Editing an antibody Fv against a DUF6922 protein

The target is a DUF6922 domain-containing protein from the Patescibacteria group, possibly just one domain of it.

Target sequence: MKFRQSLFWDTDPKHIDIQKNASYIIERMLNFGDEKDIAWMWKTYDKNSIKRVFNQSRSLLSSTKNLWAHIFNQLN

Starting antibody Fv: VH: EVQLVESGGGLVQPGGSLRLSCAASGFEFIFSIMVWVRQAPGKGLEWVAFIYVLVGSTYYADTMKGRFTISRDNSKNTLYLQMNSLRAEDTAVYYCTRTSLVSPESIVWGQGTLVTVSS VL: DIQMTQSPSSLSASVGDRVTITCSASSSVNNVYWYQQKPGKSPKPWIYRTSNLQSGVPSRFSGSGSGTDFTLTISSLQPEDFATYYCQHRDLTTYTFGQGTKVEIK

Structure prediction before any mutation:
Amino acid sequence: MKFRQSLFWDTDPKHIDIQKNASYIIERMLNFGDEKDIAWMWKTYDKNSIKRVFNQSRSLLSSTKNLWAHIFNQLN
Amino acid sequence: EVQLVESGGGLVQPGGSLRLSCAASGFEFIFSIMVWVRQAPGKGLEWVAFIYVLVGSTYYADTMKGRFTISRDNSKNTLYLQMNSLRAEDTAVYYCTRTSLVSPESIVWGQGTLVTVSS
Amino acid sequence: DIQMTQSPSSLSASVGDRVTITCSASSSVNNVYWYQQKPGKSPKPWIYRTSNLQSGVPSRFSGSGSGTDFTLTISSLQPEDFATYYCQHRDLTTYTFGQGTKVEIK
Repeated sequence: MKFRQSLFWDTDPKHIDIQKNASYIIERMLNFGDEKDIAWMWKTYDKNSIKRVFNQSRSLLSSTKNLWAHIFNQLN
Repeated sequence: EVQLVESGGGLVQPGGSLRLSCAASGFEFIFSIMVWVRQAPGKGLEWVAFIYVLVGSTYYADTMKGRFTISRDNSKNTLYLQMNSLRAEDTAVYYCTRTSLVSPESIVWGQGTLVTVSS
Repeated sequence: DIQMTQSPSSLSASVGDRVTITCSASSSVNNVYWYQQKPGKSPKPWIYRTSNLQSGVPSRFSGSGSGTDFTLTISSLQPEDFATYYCQHRDLTTYTFGQGTKVEIK
């Protein structure tokens, strides 16, 4: 996955570490990712980690919360 | 590039069964809300059922009364509608339509498949 | 269940007329979607999230509204605009259409 500046505007995308920065990446993709970004995130991280970041994040948009709360309630 | 192709429609007798298919291409199937919508001759659009492909959860219009089952096969990028105990009032064109889970402007409709229920 | 009621059910208008179609929800909704359908064709996505035109939709179309009352307006009706228009509400568990408004040549 090549990280673009428009999605990660507050840092140098070349220095983003997929493992160390997982929470940051997941939050940004849940809020602003397109279909390909979300597909990559879903493939790259385990679903429990994505769900944990969703539940613990304080930076999610309300529309993001409504949608993904519904989705994660179905995953259990 | 982006396509939805319905199949499986035809003439069936009352009480019969039919399975509709919708083959999808050109988008992320797993991040889709896939919907069956029907239109009886000269009538308006009526939703039948939809499925969140990612998690498999399904929802049905109140009027469908448990005779129809929506499902999907992620390995084939295909949506299904199993219709049982068919009645004359189920005669309609059945459309497959897709909305992106994350991009609300991304809406695609198939061409529809005709189901005729008649003796 | 939220019901979507369109008004009028049909109308006759001349080329150049301003046309307004209303869509009323039985309880408050966040947004509606609009579709255009011509005879023998699949519905076309027309307006998403109340006021946003789909790509290729002419600027003479507009959508507005909030709460329970929504409108689709055609500022100057053109021959290609004669069709049936459907409003639609969806939430996490429902996908409800209005009954449609047929726009005919006078």

The site joins two largely helical stretches of the target, Gly33 to Trp42 and Asn66 to Leu75. It mixes nonpolar side chains (Ile38, Ala39, Trp42, Leu67, Ile71, Leu75) with acidic Asp34 and Glu35 and polar His70 and Gln74.

All structures and binding changes here are computed, not measured. HC and LC mark the antibody's heavy and light chains, each numbered sequentially, and residues without a chain label belong to the target. Each design is compared with the baseline, the best design so far.

Design 1. What do HC E28Y, HC Y59Q and HC S100H, one in each heavy-chain CDR, do together? Result: Predicted binding is weaker. HC Tyr28 reaches Ala39, but HC Gln59 loses the hydrogen bond to His70 and HC His100 loses the one to Glu35. Those losses may outweigh a new bond from HC Ser57 to His70, though no single edit can be blamed.

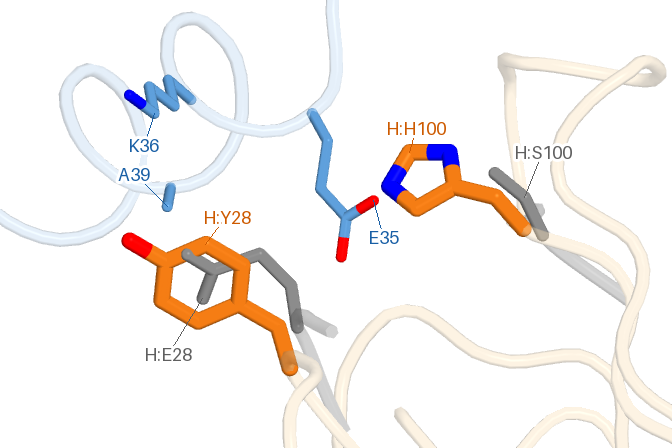
HC E28Y and HC S100H near Glu35, Lys36 and Ala39, with old side chains gray, new ones orange and target residues blue. Only one of the repeated predictions is pictured each time, with dashes for its possible hydrogen bonds; the text goes by what most predictions agree on, which may be fewer bonds.

Design 2. How does HC V102K in CDR-H3 fare? Result: It is predicted to be strongly deleterious. Valine rests against Glu35 and Ile38, whereas lysine hydrogen-bonds to the backbone of Leu30 and Asn31. HC Phe31 also slips off Ala39 and Trp42. The long, charged side chain seems to disrupt packing that its new bonds cannot replace.

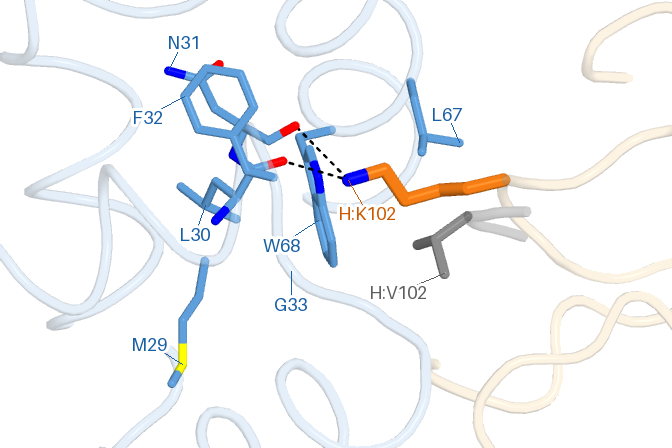
HC V102K with Leu30, Asn31 and nearby target residues.

Design 3. What happens with HC F31Y in CDR-H1? Result: Predicted binding weakens. Phenylalanine covers Ile38, Ala39 and Trp42. Tyrosine keeps the first two and bonds to the Ala39 backbone, but leaves Trp42. Its hydroxyl probably suits this nonpolar patch poorly.

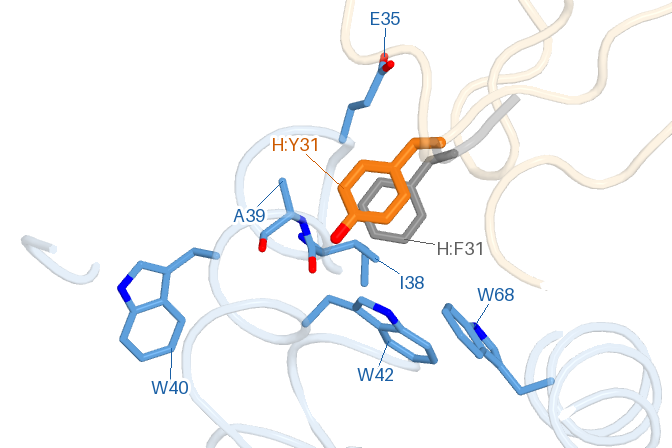
HC F31Y beside Ile38, Ala39 and Trp42.

Design 4. What is the effect of LC L92N in CDR-L3? Result: The edit is predicted to be neutral and is not kept. Asparagine lies against His70 as leucine does and adds a hydrogen bond to the Asn66 backbone, which may only repay the cost of taking water from the amide.

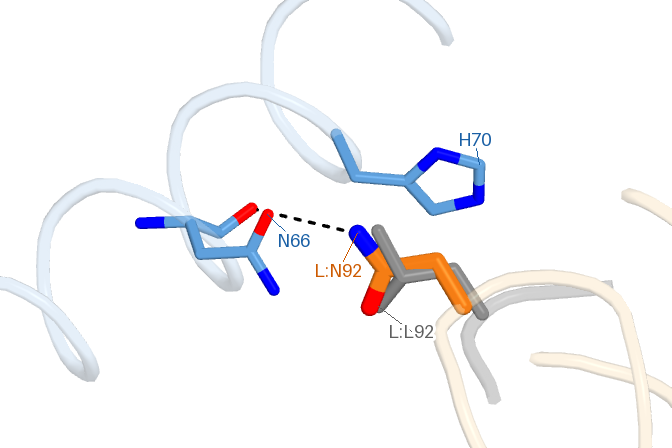
LC L92N beside Asn66 and His70.

Design 5. What comes of combining HC F31N, HC S57I and HC L101I across the heavy-chain CDRs? Result: Predicted binding is much weaker. The antibody cannot be placed reliably, so its new contacts are unknown. In the baseline, HC Ser57 meets Gln74, while HC Phe31 and HC Leu101 cover nonpolar surfaces. Disturbing that cover is a plausible cause, but the edits cannot be separated.

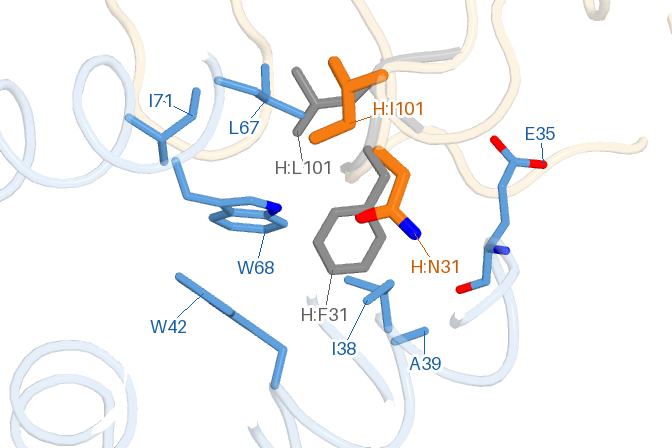
HC L101I and HC F31N laid onto the earlier pose, near Ile38, Trp42, Leu67 and Ile71.

Design 6. What does HC L54E do in CDR-H2? Result: The prediction is strongly deleterious, with no dependable binding arrangement. Leucine sits against Trp42, and a carboxylate would probably be costly to bury beside that ring.

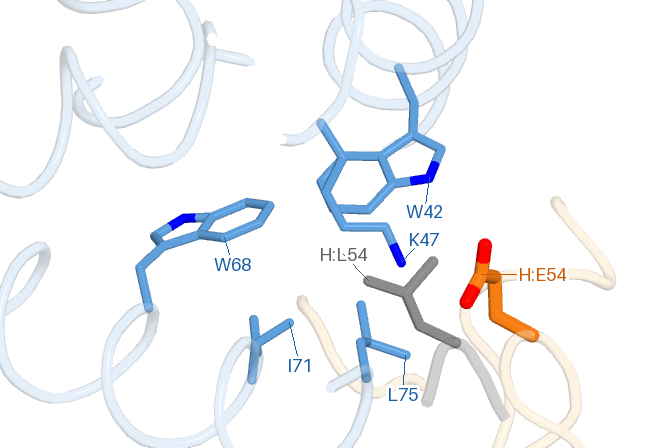
HC L54E with Trp42, Lys47, Trp68, Ile71 and Leu75.

Design 7. How does CDR-H1 respond to HC F31D? Result: Predicted binding is far weaker, and the complex's geometry is uncertain. Short, charged aspartate is unlikely to replace a phenyl ring over Ile38, Ala39 and Trp42.

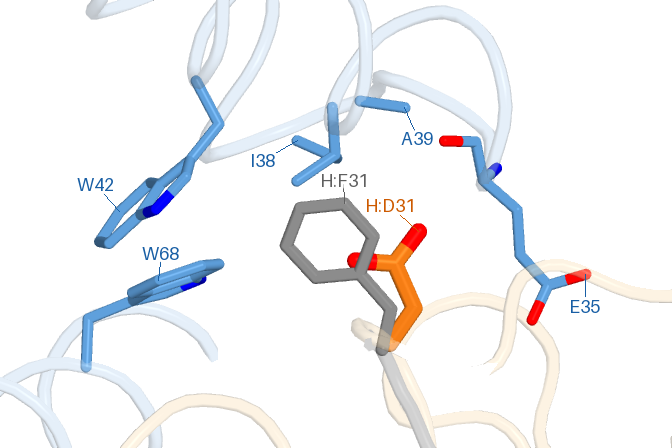
HC F31D overlaid on the earlier pose, near Ile38, Ala39 and Trp42.

Design 8. What about HC E28S, HC S57Q and HC V102H together? Result: The set is predicted to be deleterious. HC Ser28 stays on Glu35, adding a backbone hydrogen bond, and HC Gln57 stays on Gln74. HC His102 keeps Ile38, exchanges Glu35 for Trp68 and bonds to the backbone of Leu30 and Gly33. As with lysine, a larger polar residue may fit badly here, though the other edits could contribute.

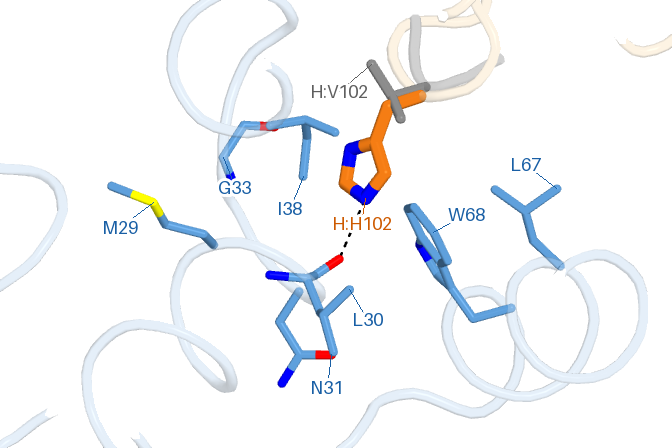
HC V102H among Leu30, Gly33, Ile38 and Trp68.

Design 9. What follows from HC S106Y in CDR-H3? Result: Predicted binding is stronger, and the edit joins the baseline. Neither serine nor tyrosine touches the target consistently, so direct contacts do not explain the gain.

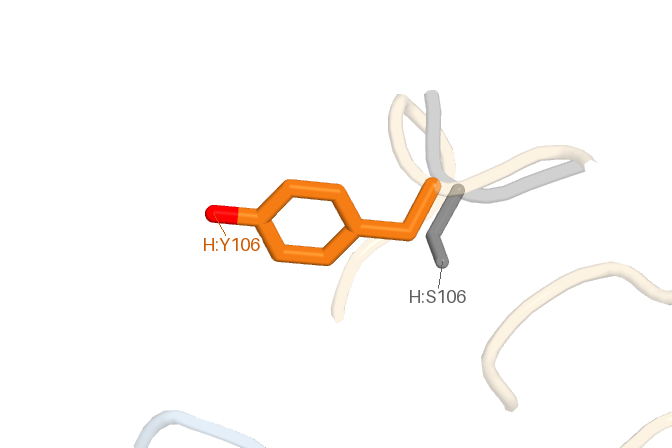
HC S106Y, with no target residue close enough to draw.

Design 10. How does HC S103R in the same loop fare? Result: It is predicted to be neutral, so the baseline stands. Serine only grazes Asp34 and Glu35, while arginine forms a salt bridge with Asp34, and HC Tyr106 now engages both acids. HC Glu28 loses a backbone hydrogen bond to Glu35, which may offset these gains.

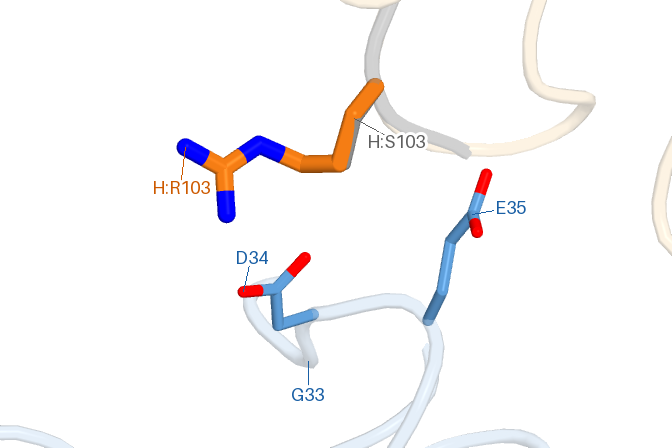
HC S103R beside Gly33, Asp34 and Glu35.

Design 11. What does HC L101F do in CDR-H3? Result: Predicted binding is weaker. The ring keeps leucine's contacts with Leu67 and Ile71 and adds Trp68, but HC Phe31 leaves Trp42 and HC Glu28 loses its backbone bond to Glu35. The extra bulk may shift CDR-H1 out of place.

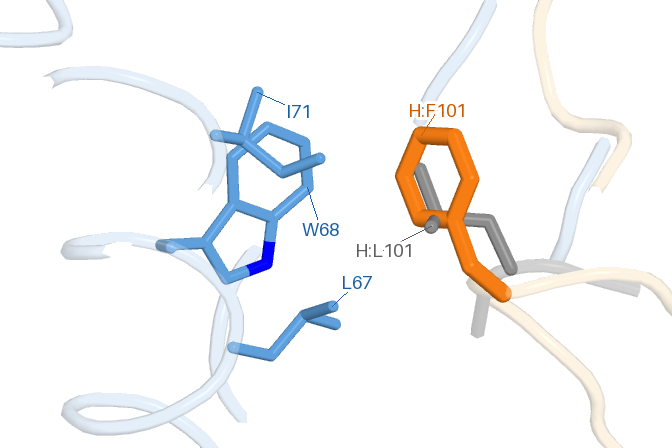
HC L101F beside Leu67, Trp68 and Ile71.

Design 12. And HC L101S at that position? Result: This edit is predicted to be strongly deleterious, and no trustworthy pose emerges. Serine is probably too small and polar to cover Leu67 and Ile71. Taken with phenylalanine, it suggests that both size and hydrophobicity matter.

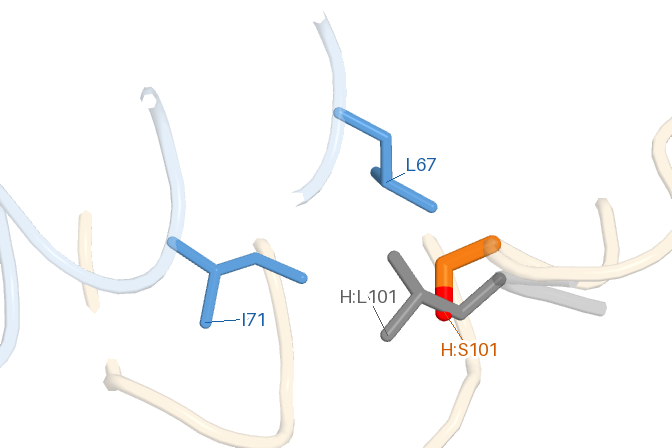
HC L101S with Leu67 and Ile71.

Design 13. What is the joint effect of HC F31M, HC Y52F and LC T93I, in CDR-H1, H2 and L3? Result: Predicted binding is about unchanged, and none is kept. HC Met31 holds Ile38 but trades Ala39 and Trp42 for Glu35, while HC Ile30 picks up Ala39. HC Phe52 meets His70 and Ile71 as tyrosine does, and LC Ile93, like threonine, only brushes His70. Methionine may be tolerated because it is nonpolar, unless the other edits hide a cost.

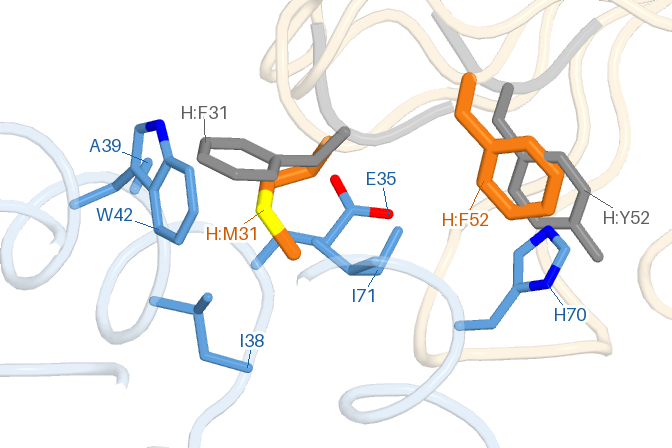
HC F31M and HC Y52F near Glu35, Ile38, Trp42, His70 and Ile71.

Design 14. How does HC F31Y behave with HC Tyr106 in the baseline? Result: Predicted binding is much weaker. Tyrosine again loses Trp42, now without bonding to Ala39, and HC Glu28 parts from Glu35. This supports the idea that the patch disfavors a polar tip.

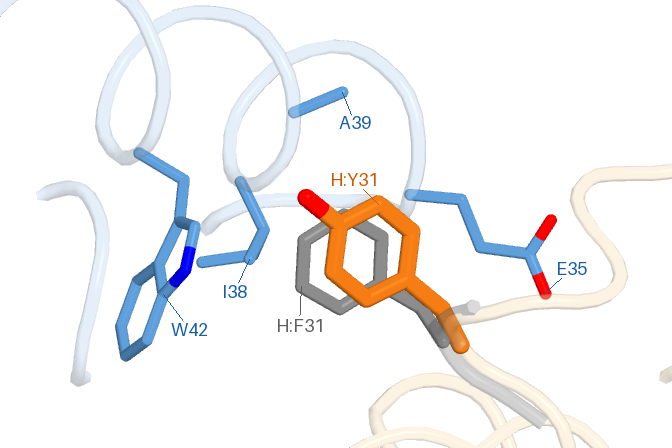
HC F31Y beside Glu35, Ile38, Ala39 and Trp42.

Design 15. What happens with HC Y59F in CDR-H2? Result: The prediction is neutral, and tyrosine stays. Its hydrogen bond to His70 gives way to ring packing, and HC Tyr52 leaves Ile71. HC Ser57 now bonds to His70, perhaps making up for the missing hydroxyl.

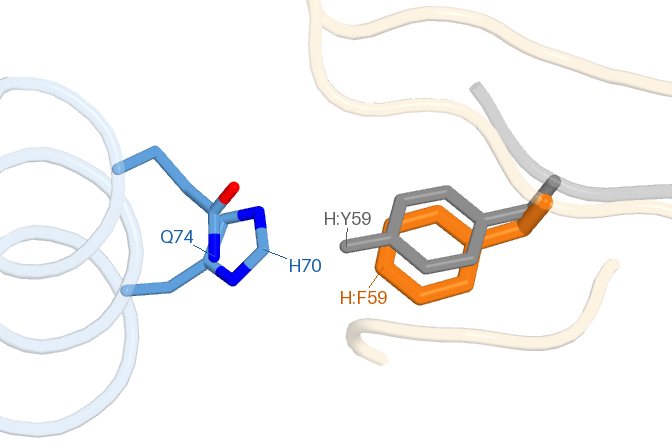
HC Y59F beside His70 and Gln74.

Design 16. What does HC I30E do in CDR-H1? Result: It is predicted to be beneficial and enters the baseline. Neither side chain has a lasting target contact. HC Val102 gains a contact with Asp34, but the contacts offer no clear explanation.

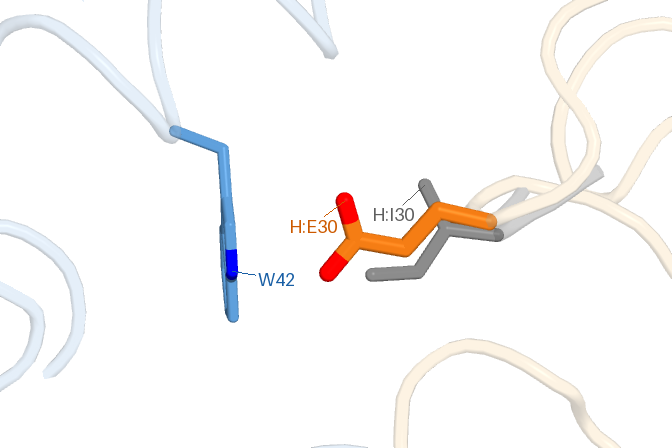
HC I30E with Trp42.

Design 17. How do HC L101I, HC V102E and LC L92Y act together in the CDR3 loops? Result: Predicted binding is far weaker, with no reliable placement. In the baseline, HC Leu101 covers Leu67 and Ile71, LC Leu92 touches Asn66, Leu67 and His70, and HC Val102 lies against Asp34, Glu35 and Ile38. Those acids could repel the new glutamate, though either leucine replacement may also matter.

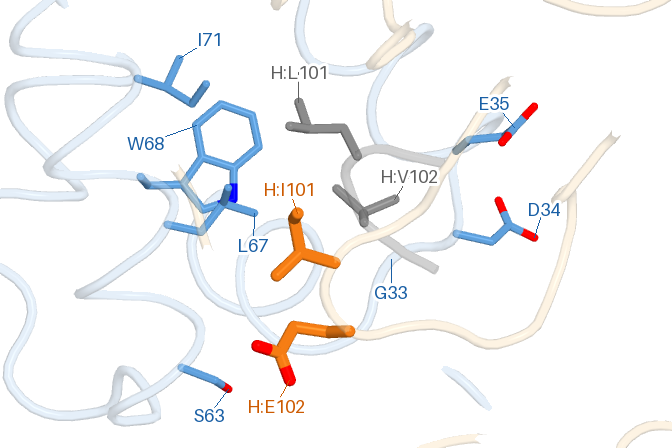
HC V102E and HC L101I laid onto the earlier pose, near Asp34, Glu35, Leu67 and Ile71.

Design 18. What comes of HC E28Y, HC V55T and HC S103R, in CDR-H1, H2 and H3? Result: Predicted binding is stronger, and all three are kept. HC Tyr28 gives up glutamate's backbone bond but spreads from Glu35 onto Lys36 and Ala39. HC Thr55, shaped like valine, keeps Ile71, Gln74 and Leu75 and adds a hydrogen bond to Gln74, as does HC Ser57. HC Arg103 forms a salt bridge with Asp34, which also bonds to HC Tyr106. A better charge match with the target's acids may help, but no edit earns sole credit: HC S103R is predicted to be neutral alone, and HC E28Y also appears in design 1.

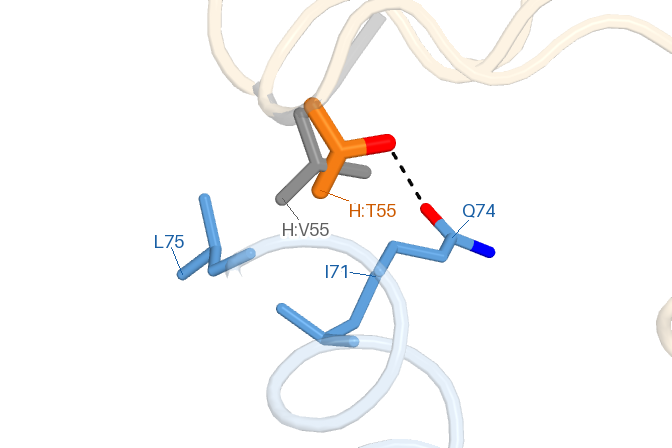
HC V55T beside Ile71, Gln74 and Leu75.

Design 18 is the best overall, with much stronger predicted binding than the start and a confidently modelled interface. It carries HC E28Y, I30E, V55T, S103R and S106Y.

Final sequence: VH: EVQLVESGGGLVQPGGSLRLSCAASGFYFEFSIMVWVRQAPGKGLEWVAFIYVLTGSTYYADTMKGRFTISRDNSKNTLYLQMNSLRAEDTAVYYCTRTSLVRPEYIVWGQGTLVTVSS VL: DIQMTQSPSSLSASVGDRVTITCSASSSVNNVYWYQQKPGKSPKPWIYRTSNLQSGVPSRFSGSGSGTDFTLTISSLQPEDFATYYCQHRDLTTYTFGQGTKVEIK

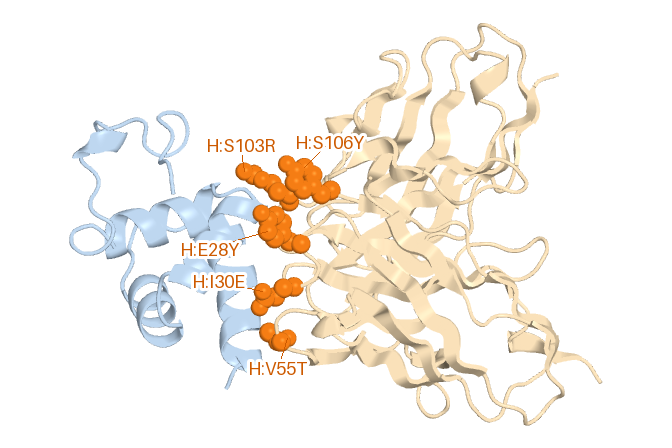
The final complex, with the target pale blue, the binder pale orange and side chains changed from the start as orange spheres.

What does this target want from a binder? The predictions favor a nonpolar core: HC Phe31 on Ile38, Ala39 and Trp42, HC Leu54 on Trp42, medium-sized HC Leu101 on Leu67 and Ile71, and compact HC Val102 on Ile38.

Around it, the favored design pairs Glu35 with HC Arg98 and HC Ser100, and Asp34 with HC Arg103 and HC Tyr106. It lays aromatic HC Tyr28 along that helix and offers Gln74 the small hydroxyl side chains of HC Thr55 and HC Ser57. HC Glu30 is favored for unclear reasons, and positions facing His70 tolerate some modest swaps.

The predictions argue against polar or charged replacements in the core, even an added hydroxyl on HC Phe31, and against enlarging HC Leu101 to a ring. Extra hydrogen bonds do not appear to repay disturbed core packing.